# Strand and Helix Against a Bacterial Lactamase: A Case Study in Interface Chemistry

The target is a lactamase from Bacteria, possibly one domain of the full protein; the binder is a minibinder.

Target sequence: MIITYYGENSFKIQSGEFTILTDPVDASSGLTPPRFKYDILLKTLTAFPPHESMPEQGISIYGPGEYNVEGATIFGYLSENEVTDKILKTVYVVTLEDIKLCFLGHLADIPSPAIMERLEDIDILFVPGGGTPYIDQKKVAKLVKQVQPKIVIPTAFKVPGLKRQAEDLKTLLEELDQKDAESQEKLTIKKKDLSIIKPTQVTILNP

Starting binder sequence: RESFSVQAYILPDGSKLYIINLTDEEGETVILPLVNMSAEEALEALKEVIEENGFSPDLYERVKEVLEQYIRVMERLQ

Predicted starting complex, target first:
Amino acid sequence: MIITYYGENSFKIQSGEFTILTDPVDASSGLTPPRFKYDILLKTLTAFPPHESMPEQGISIYGPGEYNVEGATIFGYLSENEVTDKILKTVYVVTLEDIKLCFLGHLADIPSPAIMERLEDIDILFVPGGGTPYIDQKKVAKLVKQVQPKIVIPTAFKVPGLKRQAEDLKTLLEELDQKDAESQEKLTIKKKDLSIIKPTQVTILNP
Amino acid sequence: RESFSVQAYILPDGSKLYIINLTDEEGETVILPLVNMSAEEALEALKEVIEENGFSPDLYERVKEVLEQYIRVMERLQ
Repeated sequence: MIITYYGENSFKIQSGEFTILTDPVDASSGLTPPRFKYDILLKTLTAFPPHESMPEQGISIYGPGEYNVEGATIFGYLSENEVTDKILKTVYVVTLEDIKLCFLGHLADIPSPAIMERLEDIDILFVPGGGTPYIDQKKVAKLVKQVQPKIVIPTAFKVPGLKRQAEDLKTLLEELDQKDAESQEKLTIKKKDLSIIKPTQVTILNP
Repeated sequence: RESFSVQAYILPDGSKLYIINLTDEEGETVILPLVNMSAEEALEALKEVIEENGFSPDLYERVKEVLEQYIRVMERLQ
């Protein structure tokens, strides 16, 4: 599995030729929009009510449900308390290559107890690392210690070119006692490589 | 395993639409639109479609959970 970061909540998840794109950034962000072919578009934040649109490519996943697509099993959990008259928010748990990924996406607070019960045996947890408007970083650190993933990947933090105000990862890294964590371009991982990871490792990806 | 999705819409006249996709283990999909229904009517319609198409009672309970979330959200946002 290869994981590449595009900033904000935008990732490329590759399993051979099978590709998942999460939450693509657009040019208004100041970041470079992803331009690769994908099989699944996975959105943690959508308009509510969602706008009907024709699929551009692949399969689009816009909310709660259970989806089986080729080698991927995807569970979407509606963040009921964060739904407004304009937006829906969904937490996704994706199993691919026997690796269990959890995308907290655009949450402004910790997941509900009902969602937390679904976060068992998470291998890789994607968490907001840039503070407001997303989860408070001390709460994120507590959440990470509760879930105990093998790997944490920060999202929605300050990166070069990002126009919006976002915090750097200093607070998250201090709370997790990983001030020496280094950034890298991509994560290449196999299920067997996860068994040797103790304690939880923070992996910082550069867009 | 059986899979599903639930989408919720507000129509131009203010009525509520839920679109439920139910997919069997072979990949065959049944689409259930629920328009302007009470919570009780919506759950009865879901149960009938699940039974008529041979989906499991477990799928009913999983879809019901999400449909009830949307109903609560829609009522809160009125």

The structures here are models, and every binding effect described is a calculated expectation, not a laboratory measurement.

## The binder's first strand beside E66

The first candidate carried three mutations to the starting design, which served as the reference: E to K at position 2, F to Y at position 4 and M to V at position 74. Its predicted affinity decreased. In the reference, binder M74, on helix 2, packed against target F48; the shorter V74 hardly reached it. Y4 kept F4's packing on target G65 and E66 and its backbone pairing with E66. K2 gained a hydrogen bond from its backbone to target N68, and binder Y9 gained one to target E52, but binder R1 lost its salt bridge with E66. The lost charge pair and the smaller side chain at 74 may together have outweighed the new polar contacts. The starting design remained the reference.

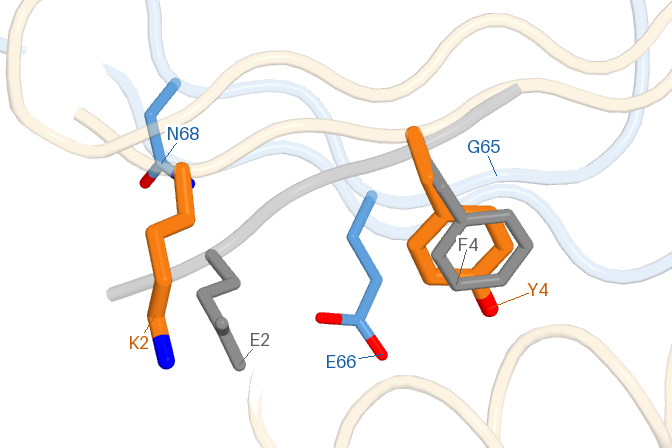
Mutations F to Y at position 4 and E to K at position 2, near target residues G65, E66 and N68; the old side chains are gray, the new ones orange and the target's residues blue. Dashes in these pictures mark polar contacts in a single prediction; the text goes by what most predictions agree on, which may be fewer bonds.

The next candidate combined R to Y at position 1, S to A at position 3 and E to K at position 65. It scored below the reference. Binder R1 had formed a salt bridge with target E66; Y1 replaced it with a hydrogen bond to E66, a backbone hydrogen bond to N68 and packing on F75. A3 lost most of the contact S3 had made with E66. On helix 2, binder E65 had paired with target R118, and K65 put a second positive charge near that arginine. Repulsion there is a likely contributor, though the three changes were not separated. None was carried forward.

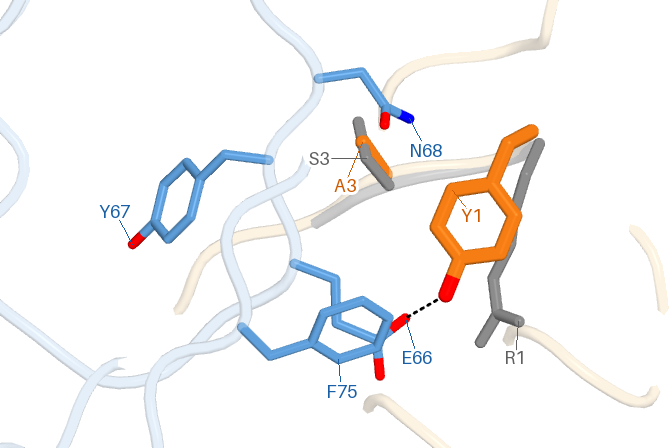
Mutations R to Y at position 1 and S to A at position 3, with target residues E66, Y67, N68 and F75.

A further candidate had R to M at position 1, S to T at position 3 and V to T at position 66. Its predicted affinity was essentially unchanged. M1 gave up the salt bridge with target E66 and packed on F75 instead. T3 still packed on E66, as S3 had, and T66 stayed against target P64, as V66 had on helix 2. Binder R72 also packed on E80. The new nonpolar contact at position 1 may have offset the lost charge pair. With no gain to carry forward, the starting design stayed as the reference.

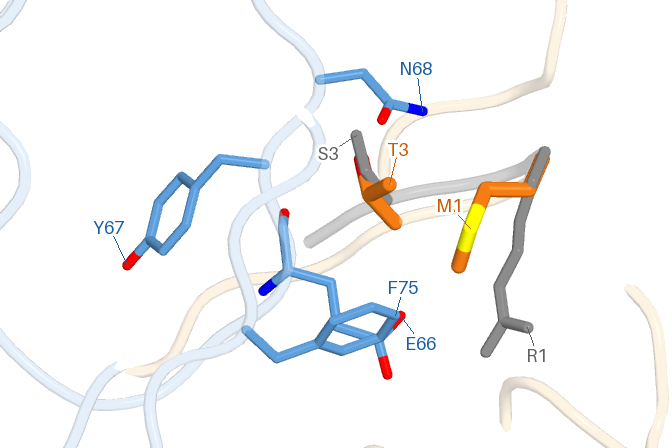
Mutations R to M at position 1 and S to T at position 3, with target residues E66, Y67, N68 and F75.

## The middle of strand 1 and the face of helix 2

This candidate brought A to G at position 8, Y to W at position 9 and Y to H at position 70. It was predicted to be a stronger binder than the reference. Binder Y9 had only grazed target P49 and P50, whereas W9 packed on T46, A47, F48 and L88. G8 gave up A8's packing on F48. On helix 2, H70 kept contact with L78 but lost Y70's packing on P64 and L88. The salt bridge to target E80 passed from binder R72 to R76. The broad aromatic surface of W9 is the most plausible source of the gain, although the mutations arrived together. All three were carried into the new reference.

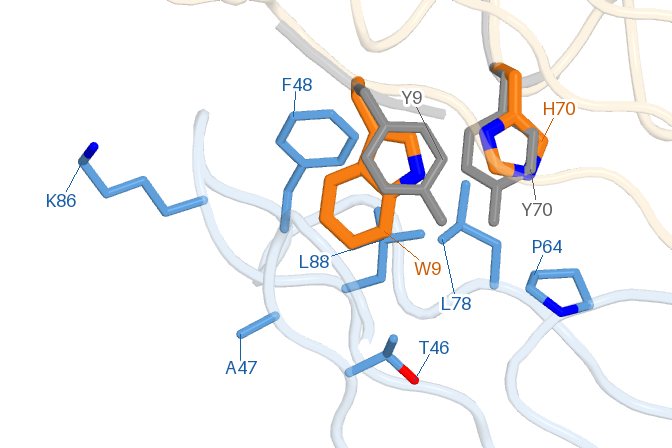
Mutations Y to W at position 9 and Y to H at position 70, with the old binder laid onto the new pose and target residues T46, A47, F48, P64, L78, K86 and L88 drawn.

On that background came R to Y at position 62, V to F at position 66 and Q to W at position 69, all on helix 2. Predicted affinity fell sharply. Binder R62 had packed on target E66 and formed a salt bridge with it; Y62 held no lasting contact. Q69 had packed on L78 and E80 and hydrogen-bonded to E80, while W69 packed on Y77 instead. F66 reached G65, and binder R1 lost its own salt bridge with E66. Replacing charged and polar partners of acidic residues with aromatic ones probably hurt, but no single mutation can be blamed. The reference was kept.

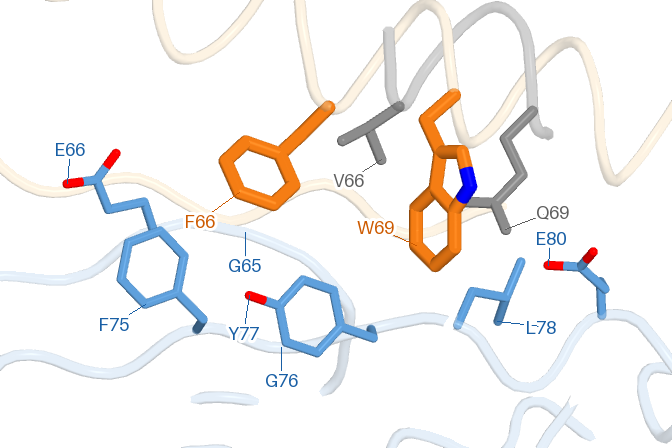
Mutations Q to W at position 69 and V to F at position 66, with target residues G65, E66, F75, G76, Y77, L78 and E80.

Another candidate joined S to T at position 3, Q to L at position 7 and L to V at position 17. Predicted affinity increased. Binder Q7 had packed only on target L88; L7 also packed on Y62 and G63. T3 packed on E66, Y67 and N68, replacing the hydrogen bond from S3's side chain to the backbone of N68. Position 17, on strand 2, had no steady target contact before or after. V66 regained P64 and R72 its salt bridge with E80, while W9 lost A47. A nonpolar side chain at 7 suits the nonpolar L88 and may explain much of the gain. All three mutations entered the new reference.

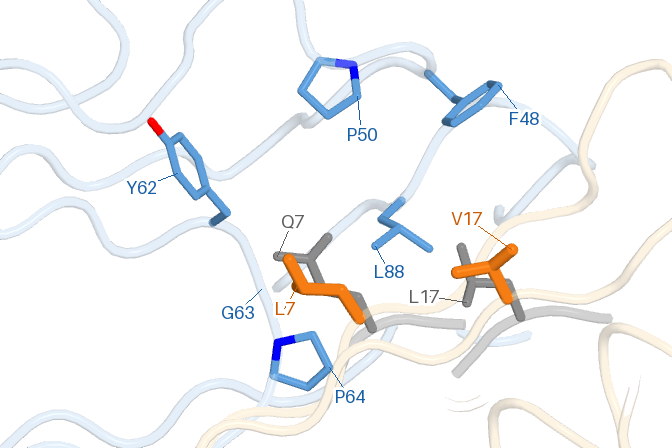
Mutations Q to L at position 7 and L to V at position 17, with target residues F48, P50, Y62, G63, P64 and L88.

## Residues at the margin and along both contact surfaces

The following candidate placed Q for E at position 2, P for K at position 16 and V for A at position 42. It scored level with the reference. Position 2 only brushed target E66 in either form, and positions 16 and 42 had no steady contact with the target at all. T3 lost its packing on N68 and L7 its packing on G63, without a visible effect on the result. Mutations this far from the target would be expected to matter little unless they disturbed the fold. None was adopted.

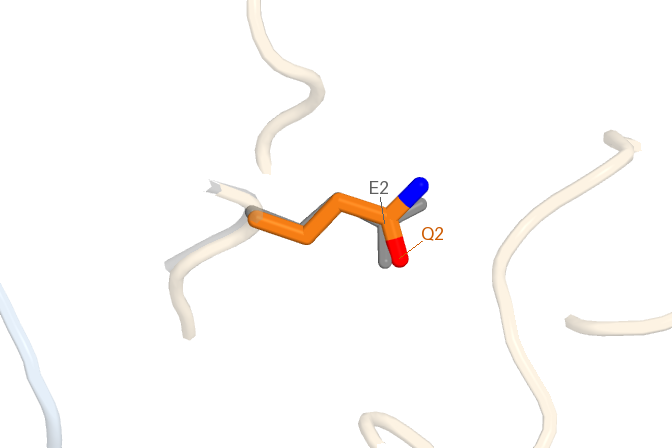
Mutation E to Q at position 2, where no target residue is close enough to be drawn.

F to Y at position 4, E to Y at position 65 and H to L at position 70 were then combined. Predicted affinity held steady. Y4 again preserved the packing on target G65 and E66 and the backbone pairing. Y65 lost the salt bridge between binder E65 and target R118, and L70 kept L78 but not L88. The contacts do not show what compensated for these losses. The reference was unchanged.

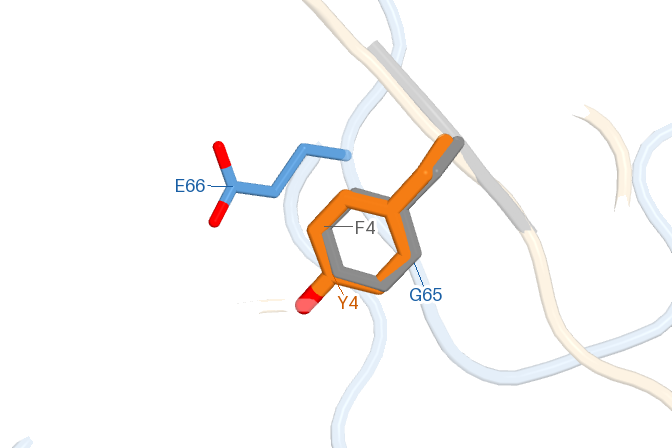
Mutation F to Y at position 4, with target residues G65 and E66.

The next set was I to M at position 10, Q to K at position 69 and L to I at position 77. The candidate was expected to be a weaker binder. M10 retained I10's backbone pairing and packing with target D85, and I77 added V83 to L77's contacts with T84 and D85. K69, however, lost Q69's packing on L78 and its hydrogen bond to E80, keeping only packing on E80. Binder V66 also lost P64, and R72 its salt bridge with E80. The weakened contacts around E80 may account for the drop. The reference stayed in place.

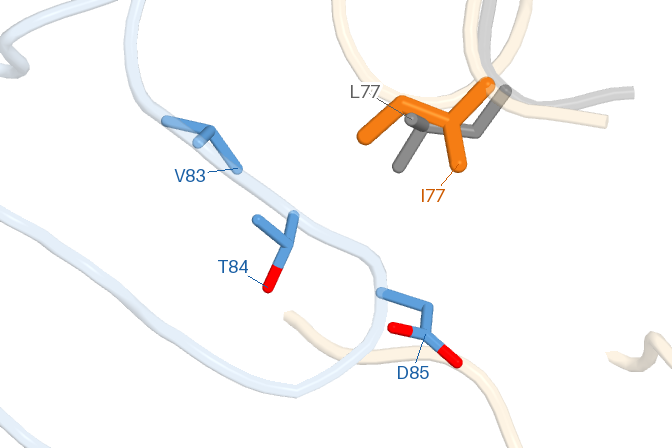
Mutation L to I at position 77, with target residues V83, T84 and D85.

E to Q at position 2, T to S at position 3 and V to L at position 73 made up another candidate. It scored below the reference. S3 exchanged T3's packing on target E66, Y67 and N68 for a side-chain hydrogen bond to the backbone of N68. L73 kept V73's contacts with E80 and V83 and added L78, yet binder R72 lost its salt bridge with E80. The smaller packing surface of S3 is one possible cause; the larger residue at 73 is another. T3 and V73 were retained.

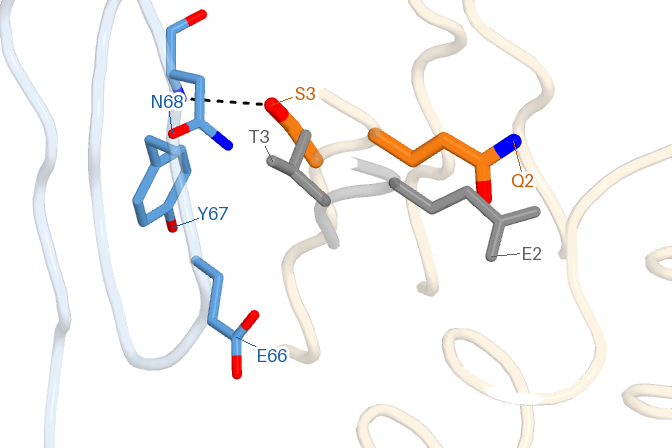
Mutations T to S at position 3 and E to Q at position 2, with target residues E66, Y67 and N68.

R to K at position 1, T to M at position 3 and H to W at position 70 came next. Predicted affinity was about the same. K1 packed on target N68 but lost R1's salt bridge with E66. M3 held Y67 and N68 while releasing E66, and W70 added V83 to H70's contacts with L78 and L88. The extra aromatic packing may have balanced the lost charge pair. These mutations were not carried forward.

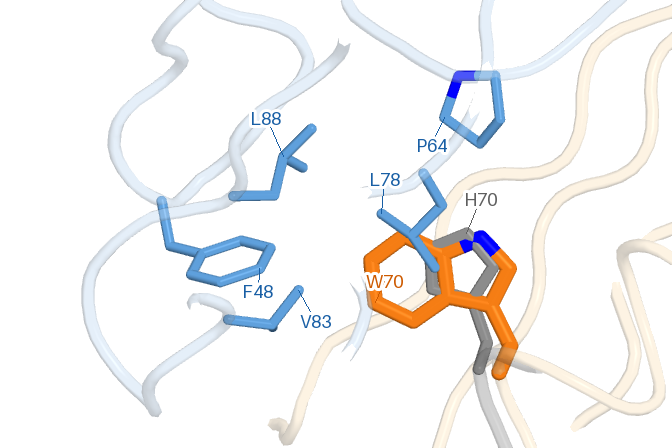
Mutation H to W at position 70, with target residues F48, P64, L78, V83 and L88.

## Strand 1 and helix 2 at their nonpolar contacts

One candidate held R to K at position 1, F to D at position 4 and L to W at position 77. Its predicted affinity collapsed relative to the reference. The model could not place this binder reliably, so its new contacts cannot be described. In the reference, F4 packed on target G65 and E66, and L77 packed on T84 and D85. A negative charge at position 4, beside E66, is a probable source of trouble, but the bulky W77 could also have contributed. The reference was retained.

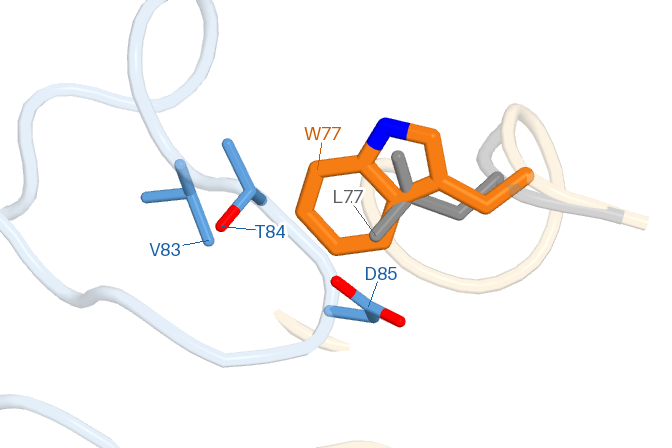
Mutation L to W at position 77, with the variant laid onto the earlier design's pose and target residues V83, T84 and D85 drawn.

T to H at position 3, L to W at position 7 and E to Q at position 65 were tested together. The candidate scored far below the reference. H3 kept all of T3's packing. W7 touched only target Y62, losing G63 and L88, while Q65 lost the salt bridge with R118. Binder R1 also lost its pairing with E66. Tryptophan may be too bulky for the site that L7 occupied, though the lost charge pairs cloud the comparison. L7 stayed in the reference.

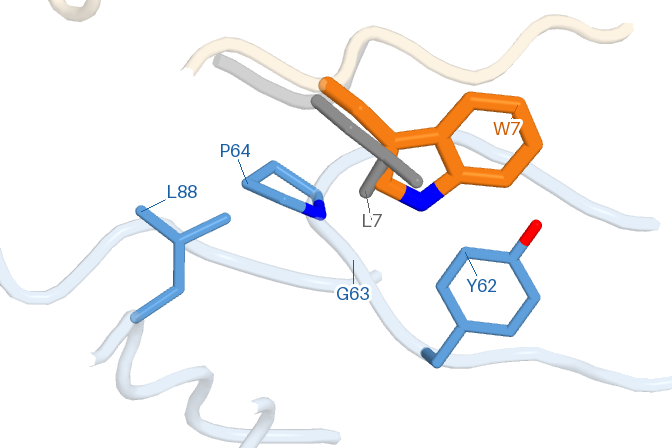
Mutation L to W at position 7, with target residues Y62, G63, P64 and L88.

L to Y at position 7, R to N at position 72 and R to M at position 76 followed. Predicted affinity again dropped heavily. Y7 packed on target Y62 and G63 and gained hydrogen bonds to Y67 and to the backbone of Y62, but lost L88. N72 could not replace R72's salt bridge with E80, and M76 had no steady contact. Losing positive charge near acidic E80 probably weakened the interface, alongside the change at 7. The reference again stood.

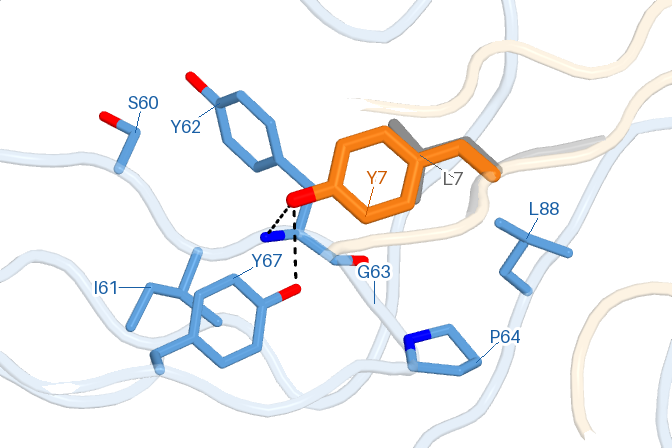
Mutation L to Y at position 7, with target residues S60, I61, Y62, G63, P64, Y67 and L88.

A candidate with E to D at position 2, V to A at position 6 and V to K at position 73 was predicted to bind less tightly than the reference. D2 still only skimmed target E66, and A6 preserved the backbone pairing with P64. K73 kept V83 but lost V73's packing on E80, and no salt bridge appeared in its place. W9 gained a side-chain hydrogen bond to the backbone of K86. A charged side chain may suit the contact with nonpolar V83 poorly. None of these mutations was kept.

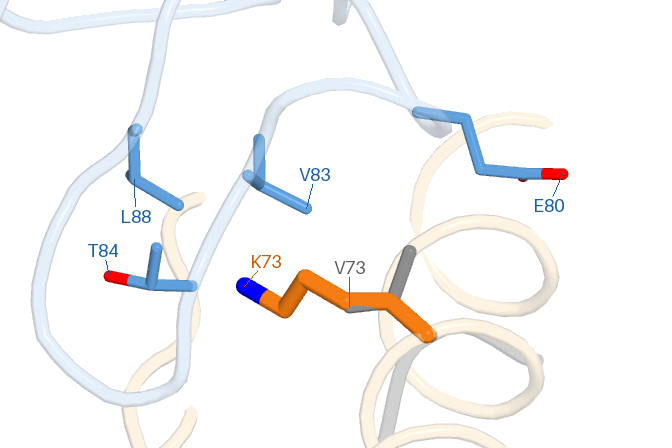
Mutation V to K at position 73, with target residues E80, V83, T84 and L88.

The best design overall was therefore the reference carrying T3, L7, G8, W9, V17 and H70. It scored above the starting design, and its modelled interface was confidently placed.

Final binder sequence: RETFSVLGWILPDGSKVYIINLTDEEGETVILPLVNMSAEEALEALKEVIEENGFSPDLYERVKEVLEQHIRVMERLQ

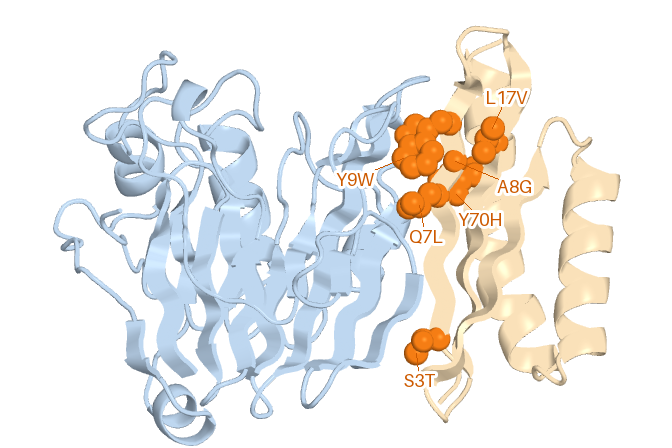
The whole final complex, with the target pale blue, the binder pale orange and the side chains that differ from the start shown as orange spheres.

## What this target wants from a binder

The predictions favor a first strand that combines backbone pairing with nonpolar packing. Leucine at 7 suits target Y62, G63 and L88; tryptophan and tyrosine there both came with large losses, in mixed sets. Tryptophan at 9 is favored for its reach across F48 and its neighbors. Position 4 accepts phenylalanine or tyrosine, but aspartate beside E66 looks risky. Threonine at 3 is a sound choice, though methionine also held level in combination.

On helix 2, the predictions favor arginine at 62 and 72, facing E66 and E80, and glutamine at 69. Valine at 73 and leucine at 77 remain the safer choices, since their replacements appeared only in weaker candidates. Position 70 is tolerant: histidine, leucine and tryptophan all fit sets that held their level or gained.

Not every salt bridge is indispensable. R1's pairing with E66 and E65's with R118 were each lost in candidates that scored level. Even so, lysine at 65 brings an unfavorable like charge toward R118 and is best avoided. Because mutations were always combined, these preferences are guides to the next design, not isolated effects.